Side-chain changes in a minibinder for a RidA family protein

The target is a RidA family protein from Halomonas heilongjiangensis.

Target sequence: MDNSDLFNARRRQLMIMRLDEGVINGAKVSQCVVHDGVIHIAGIMAPEPTGDIEQQTLRVLDIVDNYLARTGSDRRHVLSIQIWLRDMEDFAEMNRVWNAWVDASQPPARACVSGLLAHADARIEVMVMAKVKGQV

Starting binder sequence: MLLDRKTFRDDDEYEAFFLELQRKYLPQADSFMMFEADEGDVAYVIVALYKAGEEKPFYAIVVRFDQKEDTITASVFDLR

Predicted structure:
């Protein structure tokens, strides 16, 4: 390994963008991290979770769209999404909203499981990885 | 116009300052784009900050990595 390789590796390690860093629900986190062309969006629940699964899914995906736009990306460049539902009874309706939102020609990898969420009224949480669009 | 600048040899000190710059300047932007440029033993990463609907950035955060001097300089420029 020569000095040029070490220099480039150090540069890559040191160029991390952190959006909306701070204390969220008692934890020190960054809501969005960009490194090496990859966008890591933290788990997103609706901020004041009200309404049914359709309303909460739309709000969550709108927040995801906002982080994608802020970081030079879009829905077509989402690589993966993890979805947690409080109750799998919501699965079909969540999918209906998801299918209307996602770019069907370039869908991401996806997992959907059930689980309790940090806010009692939250029905959905998502965690997204995306890539920055090309720089040409 | 130069708004902020500091030079470091210590990666941890640089990272703390770069986070402070991000906390100060990123909330003022609607989006950012990153560009890289290399010249000899120096590499630049430029974080260009934009307002919605504008094609020209209003601020740039510039991180200059100098392999020969073993330094990192982070600067912020007002481009308006």
């Amino acid at each position: 390994m020569d000095n040029s390789d070490l220099f480039n590796a150090r540069r890559r390690q040191l160029m991390i963008m952190r959006l909306d860093e701070g204390v969220i629900n008692g934890a020190k986190v960054s809501q969005c991290v960009v490194h090496d062309g990859v966008i890591h969006i933290a788990g997103i629940m609706a901020p004041e979770p009200t309404g049914d699964i359709e309303q909460q899914t739309l709000r969550v995906l709108d927040i995801v769209d906002n982080y994608l736009a802020r970081t030079g990306s879009d829905r077509r460049h989402v690589l993966s999404i993890q979805i947690w539902l409080r109750d799998m009874e919501d699965f079909a309706e969540m999918n209906r909203v998801w299918n209307a939102w996602v770019d069907a020609s370039q869908p991401p990898a996806r997992a959907c499981v059930s689980g309790l969420l940090a806010h009692a009224d939250a029905r959905i949480e998502v965690m997204v990885m995306a890539k920055v669009k090309g720089q040409v | 116009m130069l708004l902020d600048r500091k030079t470091f040899r210590d990666d941890d000190e640089y990272e703390a300052f770069f986070l402070e710059l991000q906390r100060k300047y990123l909330p003022q932007a609607d989006s950012f784009m990153m560009f890289e440029a290399d010249e000899g033993d120096v590499a630049y990463v430029i974080v260009a900050l934009y307002k919605a609907g504008e094609e020209k950035p209003f601020y740039a955060i510039v991180v200059r990595f100098d392999q020969k001097e073993d330094t990192i300089t982070a600067s912020v420029f007002d481009l308006r």

Every structure and every effect on binding described here comes from computation, not from experiment.

The first design changes binder Val45 to Leu and Gln67 to Asp. Val45, on a strand, touches target Arg11 and Met15, while Gln67, in a loop, rests on target Phe7 and hydrogen bonds to the backbone of Asn3. Relative to the starting design, the pair makes a poorer predicted binder, so the start remains the current lead. Leu45 keeps only Met15, Asp67 keeps only Phe7, and binder Phe18 and Val63 lose target Met15. Crowding by leucine or a charge beside an aromatic ring could be responsible.

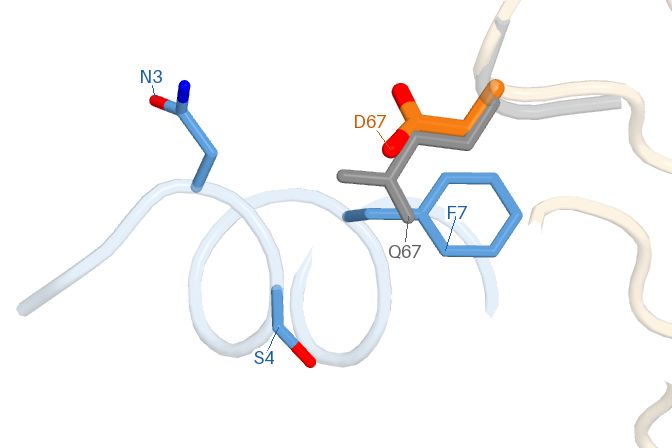
Gln67 to Asp near target Asn3, Ser4 and Phe7, with the old side chain gray, the new one orange and target residues blue. Here and below, any dashes link polar atoms that lie close in one sampled model; the description keeps to bonds found in a majority of the models.

The next design changes Tyr14 to Phe and Gln67 to Leu. Tyr14, on the binder's helix, touches target Leu14 and hydrogen bonds to its backbone; Gln67 meets target Asn3 and Phe7. In silico this looks like an upgrade, and it becomes the current lead. Both residues give up their hydrogen bonds, but Phe14 stays against target Leu14, and Leu67 reaches Leu6 as well as Phe7. Nonpolar side chains plausibly suit these greasy helical surfaces, though neither change can be credited alone.

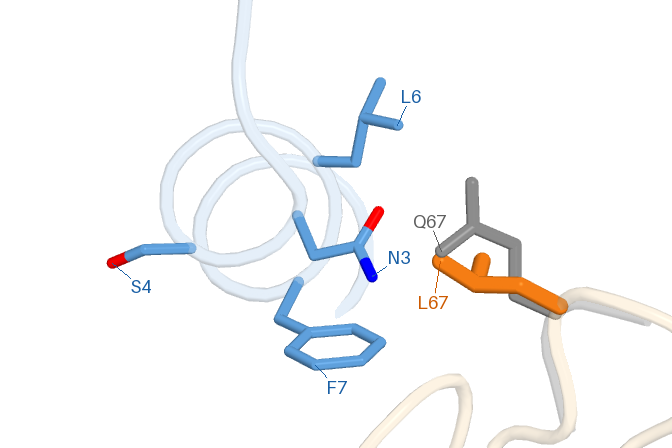
Gln67 to Leu beside target Asn3, Ser4, Leu6 and Phe7.

Now binder Phe18, a helix residue lying against target Met15 and Met17, changes to Leu. Recognition of the target is predicted to deteriorate, and the lead stands. Leu18 holds Met15 but loses Met17, suggesting that the ring is needed to span both methionines.

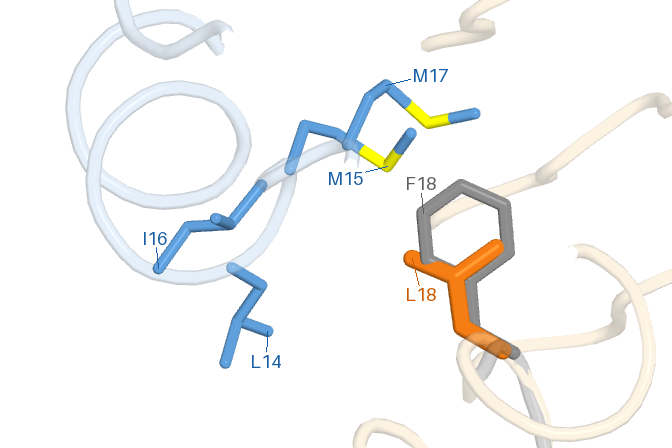
Phe18 to Leu beside target Leu14, Met15, Ile16 and Met17.

Another design combines Val45 to Leu with Phe65 to Tyr. Both binder strand residues touch target Arg11 and Met15, and Phe65 also touches Leu14. Computed affinity falls sharply, so neither change is kept. Leu45 again loses Arg11. Tyr65 leaves its former partners for target Phe7 and Arg10, hydrogen bonding to the latter. That bond apparently cannot repay the disrupted packing, although the blame may lie with either change.

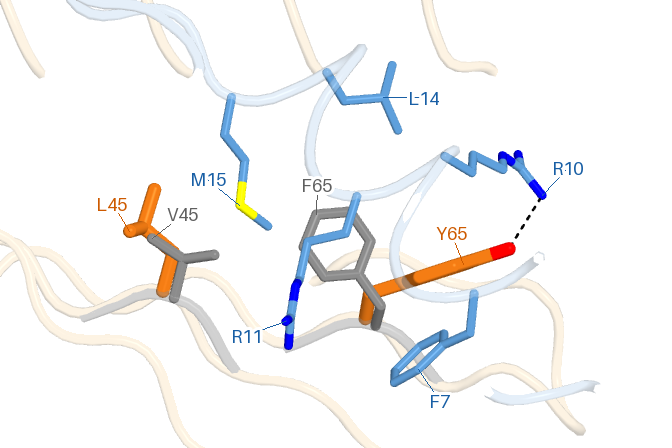
Phe65 to Tyr and Val45 to Leu, with target Phe7, Arg10, Arg11, Leu14 and Met15.

Binder Ala43, a strand residue touching target Phe7, next changes to Gly. Relative to the current lead, this makes a better predicted binder and is carried forward. Gly43 only grazes target Phe7 and Arg11, but the backbones of binder Ala37 and Tyr44 now hydrogen bond to Arg11. Removing the methyl group may let the target helix settle more comfortably against the sheet.

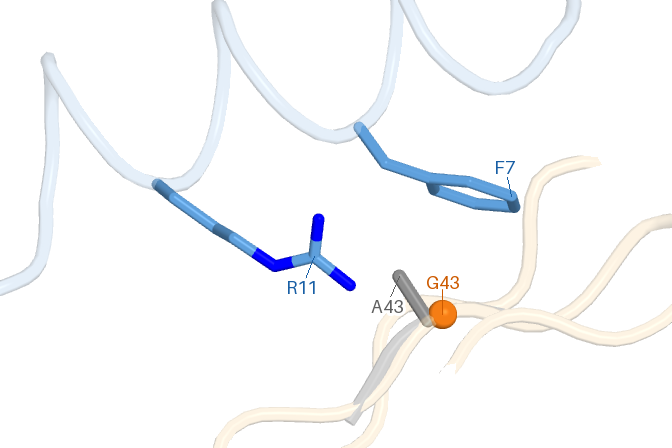
Ala43 to Gly beside target Phe7 and Arg11.

In the binder's loop, Leu67 touches target Asn3, Leu6 and Phe7, and here it changes to Phe. The calculation suggests a wash, so leucine stays. Phe67 meets the same residues while nearby contacts reshuffle. This patch seems to accept either hydrophobic shape without rewarding extra size.

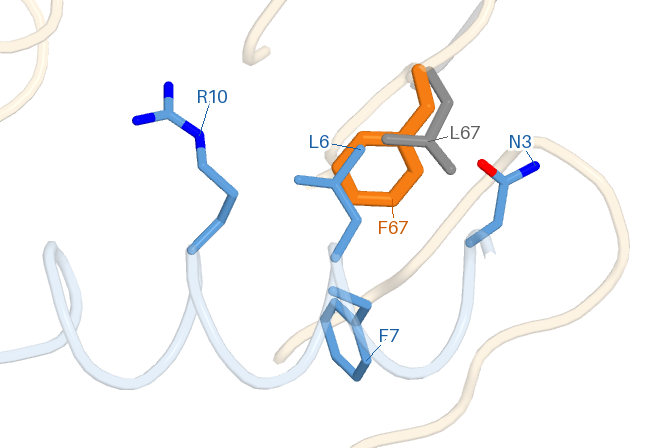
Leu67 to Phe beside target Asn3, Leu6, Phe7 and Arg10.

The following design changes binder Asp38 to Glu. This strand aspartate touches target Phe7 and forms a salt bridge with Arg11. Recognition is expected to improve, and the design becomes the current lead. Glu38 keeps Phe7 and trades the salt bridge for contact and a hydrogen bond with target Ser4, while binder Val45 gains Phe7. The longer side chain probably reaches the start of the target helix more easily. The backbone bonds to Arg11 that arrived with Gly43 disappear, so they seem dispensable.

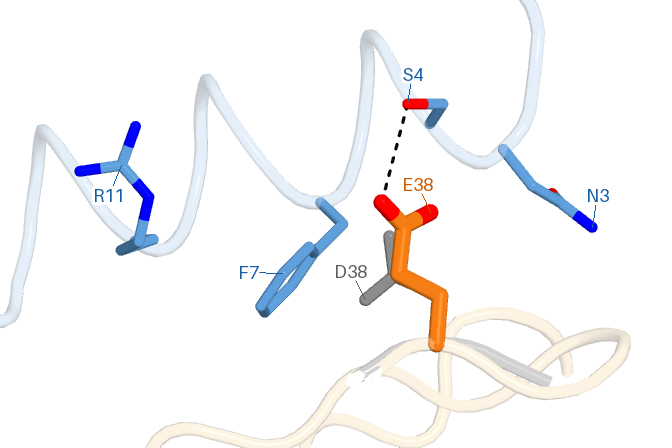
Asp38 to Glu beside target Asn3, Ser4, Phe7 and Arg11.

On the binder's helix, Phe18 changes to Ala and Leu26 to Val. Both touch target Met17, and Phe18 also covers Met15. Predicted affinity drops steeply, and the lead is unchanged. Ala18 has no lasting contact, and Val26 merely brushes target Met17 and Leu19. Shortening both probably leaves the methionines poorly covered, in keeping with the earlier leucine at position 18.

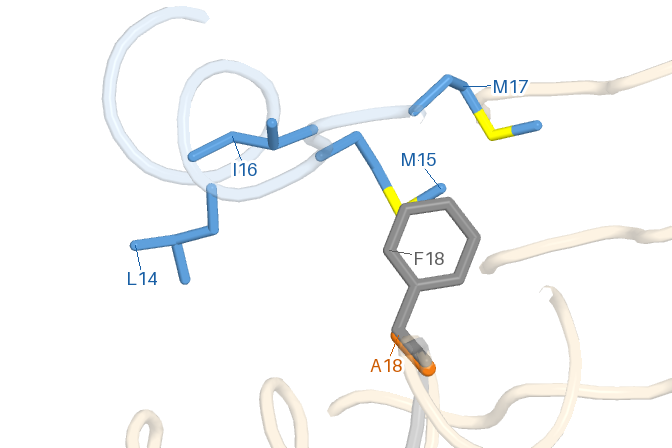
Phe18 to Ala beside target Leu14, Met15, Ile16 and Met17.

Binder Arg23, which forms a salt bridge from the helix to target Glu21, changes to Lys. The result is modelled as an equivalent binder, and arginine is retained. Lys23 makes the same bridge, so the two positive side chains appear interchangeable here.

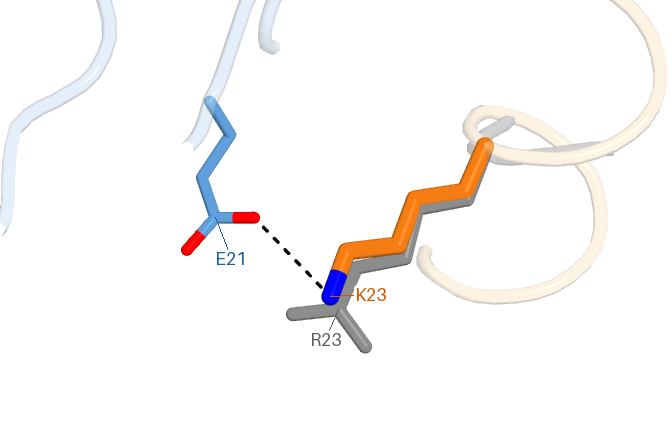
Arg23 to Lys beside target Glu21.

Next, binder Phe32 changes to Trp. This strand residue lies against target Met17, Leu19 and Thr71, and its backbone hydrogen bonds to that of Arg70. In silico the change looks like a downgrade and is dropped. Trp32 preserves all these contacts and adds target Val34, so the contacts do not explain the loss. The larger ring may fit with some strain.

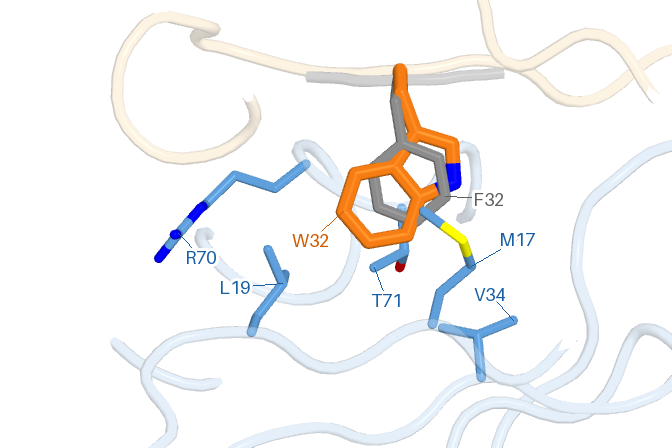
Phe32 to Trp among target Met17, Leu19, Val34, Arg70 and Thr71.

A paired design changes Gln22 to Asn and Phe65 to Ile. Gln22, on the binder's helix, touches target Met17 and hydrogen bonds to the backbones of Ile16 and Arg18; Phe65 now touches target Phe7, Arg10 and Met15. Recognition is predicted to continue about unaltered, and the lead holds. Asn22 loses the Ile16 bond, and Ile65 exchanges Met15 for Leu14. Each change keeps the character of the original residue and may be tolerated, or their effects may cancel.

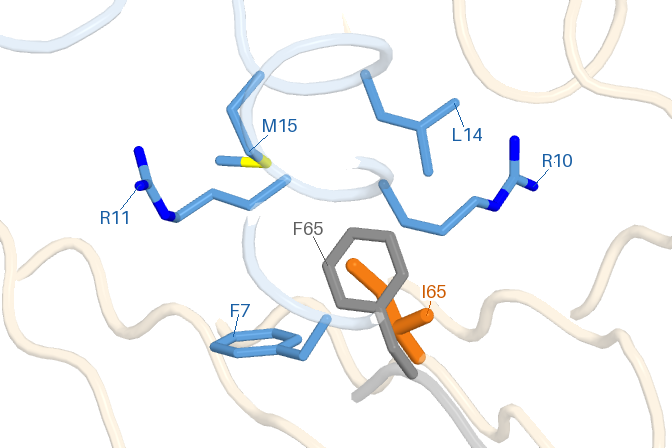
Phe65 to Ile beside target Phe7, Arg10, Arg11, Leu14 and Met15.

Binder Phe65, against target Phe7, Arg10 and Met15, then changes alone to Trp. Modelled affinity decreases, so phenylalanine stays. Trp65 adds target Arg11 and Leu14, but binder Val45 loses Phe7. Considered alongside tyrosine and isoleucine, this suggests a site that prefers a purely nonpolar side chain no larger than phenylalanine.

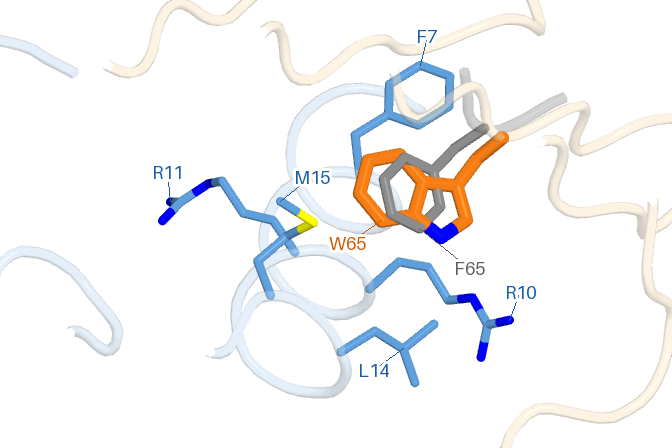
Phe65 to Trp beside target Phe7, Arg10, Arg11, Leu14 and Met15.

Asp4, on the binder's first strand, has no persistent contact with the target and changes to Glu. This gives an equivalent predicted binder and is not adopted. Glu4 also stays clear of the target, so there is presumably little for it to affect.

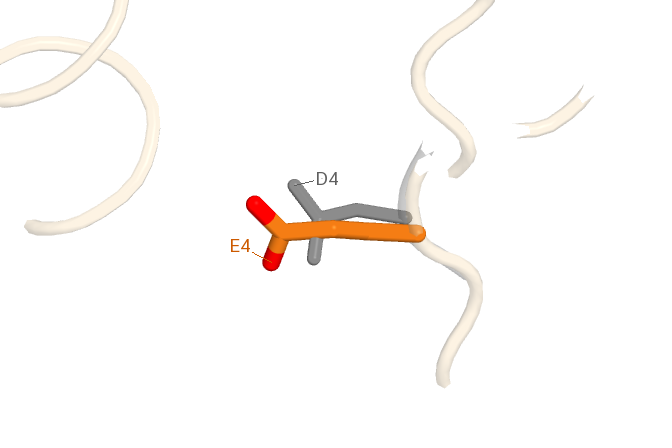
Asp4 to Glu, with no target residue near enough to draw.

Binder Gln22, which touches target Met17 and bonds to the backbones of Ile16 and Arg18, now changes to Glu. The calculation points to a downgrade, and the lead stands. Glu22 keeps Met17 and Arg18 but loses the Ile16 bond. Glutamate has nearly the shape of glutamine but cannot donate a hydrogen bond to a backbone carbonyl, a likely reason for the loss.

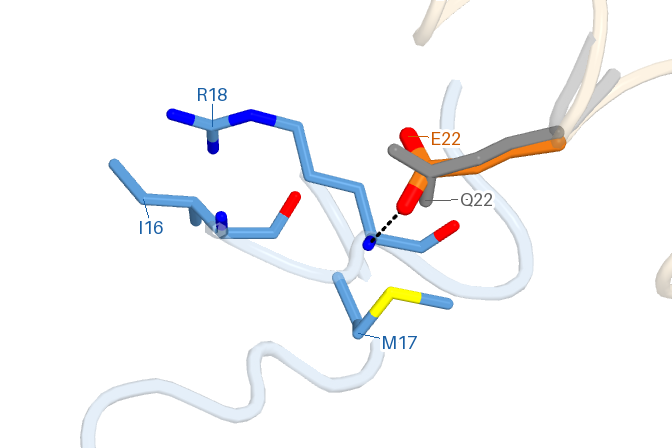
Gln22 to Glu beside target Ile16, Met17 and Arg18.

The same Gln22, with the same target partners, changes to Asp. Recognition is expected to deteriorate, so glutamine remains. Asp22 likewise keeps Met17 and Arg18 and loses Ile16. Asparagine also lost that bond without a net penalty, albeit alongside another change, so the cost may owe more to placing a negative charge against the target backbone than to the missing bond itself.

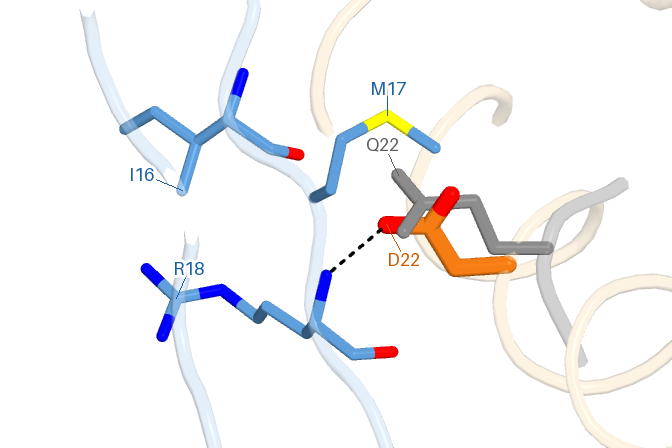
Gln22 to Asp beside target Ile16, Met17 and Arg18.

Another design changes binder Arg23 to Ala and Ala37 to Ile. Arg23 bridges to target Glu21, and Ala37, on a strand, only skims target Phe7. Computed affinity stays about level, and neither change is taken up. Ala23 loses touch with the target, and Ile37 is no more engaged than alanine. The salt bridge probably contributes little, unless isoleucine masks its loss.

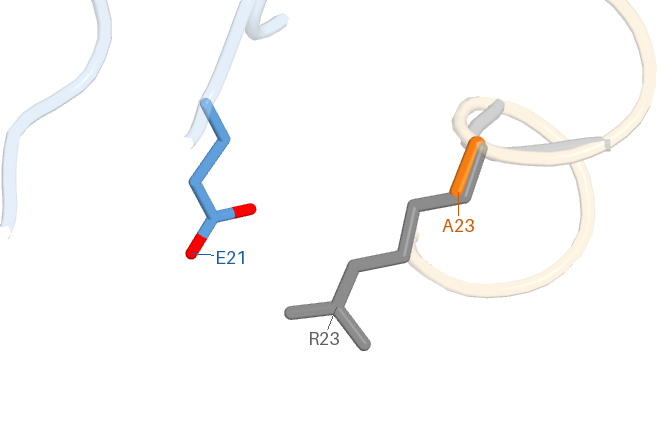
Arg23 to Ala beside target Glu21.

Binder Val47, a strand residue touching target Met17, changes to Arg. Relative to the current lead, this makes a far poorer predicted binder and is discarded. Arg47 still meets Met17, but neighboring contacts shift, and binder Leu19 loses target Arg18. A long, charged side chain is probably costly to bury among the nonpolar residues around this methionine.

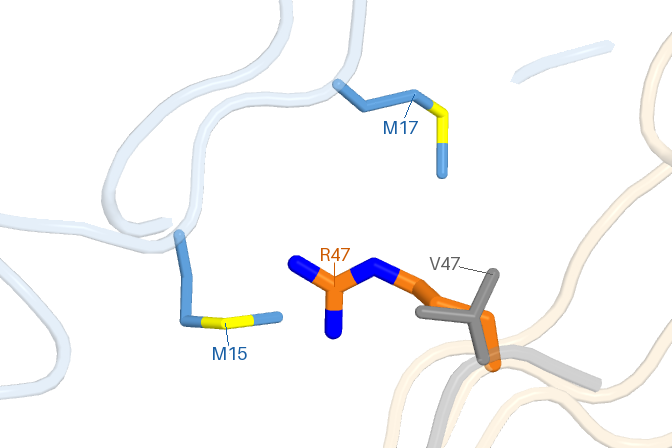
Val47 to Arg beside target Met15 and Met17.

Binder Phe32 changes to Glu together with Glu38 to Asn. Phe32 touches target Met17, Leu19 and Thr71 and pairs with the Arg70 backbone; Glu38 touches target Phe7 and hydrogen bonds to Ser4. In silico this looks like a major downgrade, and the lead is kept. Glu32 retains only the backbone bond, while Asn38 stays against Ser4 and Phe7 without its hydrogen bond. Losing the ring's hydrophobic contacts is plausibly the larger cost, though the two changes are not separated.

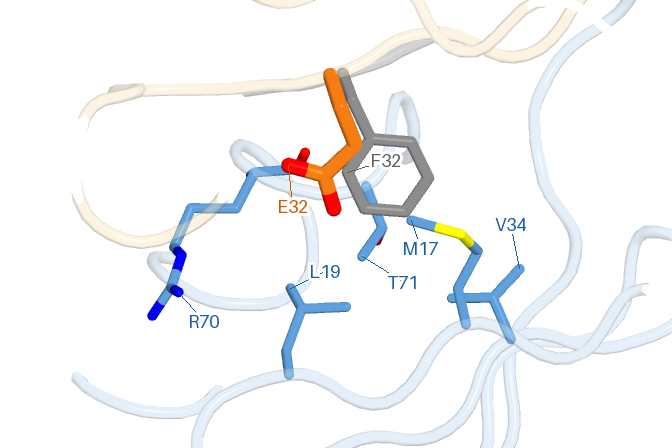
Phe32 to Glu among target Met17, Leu19, Val34, Arg70 and Thr71.

The best design overall carries Tyr14 to Phe, Asp38 to Glu, Ala43 to Gly and Gln67 to Leu. It is predicted to bind far better than the start, with a confidently modelled interface.

Final binder sequence: MLLDRKTFRDDDEFEAFFLELQRKYLPQADSFMMFEAEEGDVGYVIVALYKAGEEKPFYAIVVRFDLKEDTITASVFDLR

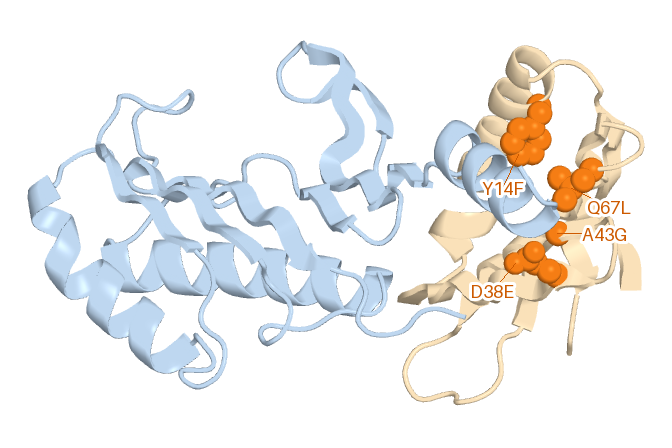
The final complex, with the target pale blue, the binder pale orange and side chains that differ from the start as orange spheres.

The predictions favor a closely fitted nonpolar surface around target Met15 and Met17, supplied by binder Phe18, Leu26, Phe32, Val45 and Val47. They favor a neutral amide at binder position 22, where glutamine bonds to the target backbone. Along the target's first helix, they favor phenylalanine at binder positions 14 and 65, leucine or phenylalanine at 67, glycine at 43, and glutamate at 38 to reach target Ser4. Support for Phe14, Leu26 and Val45 comes only from paired changes, and positions 4, 23 and 37 appear permissive.

The predictions disfavor shrinking Phe18, enlarging Phe32 or Phe65 to tryptophan, and placing an acid at 22 or arginine at 47. Designs containing Glu32, Leu45, Tyr65 or Asp67 also fare worse, though always with a second change. For this target, fit and matching chemistry appear to matter more than added contacts.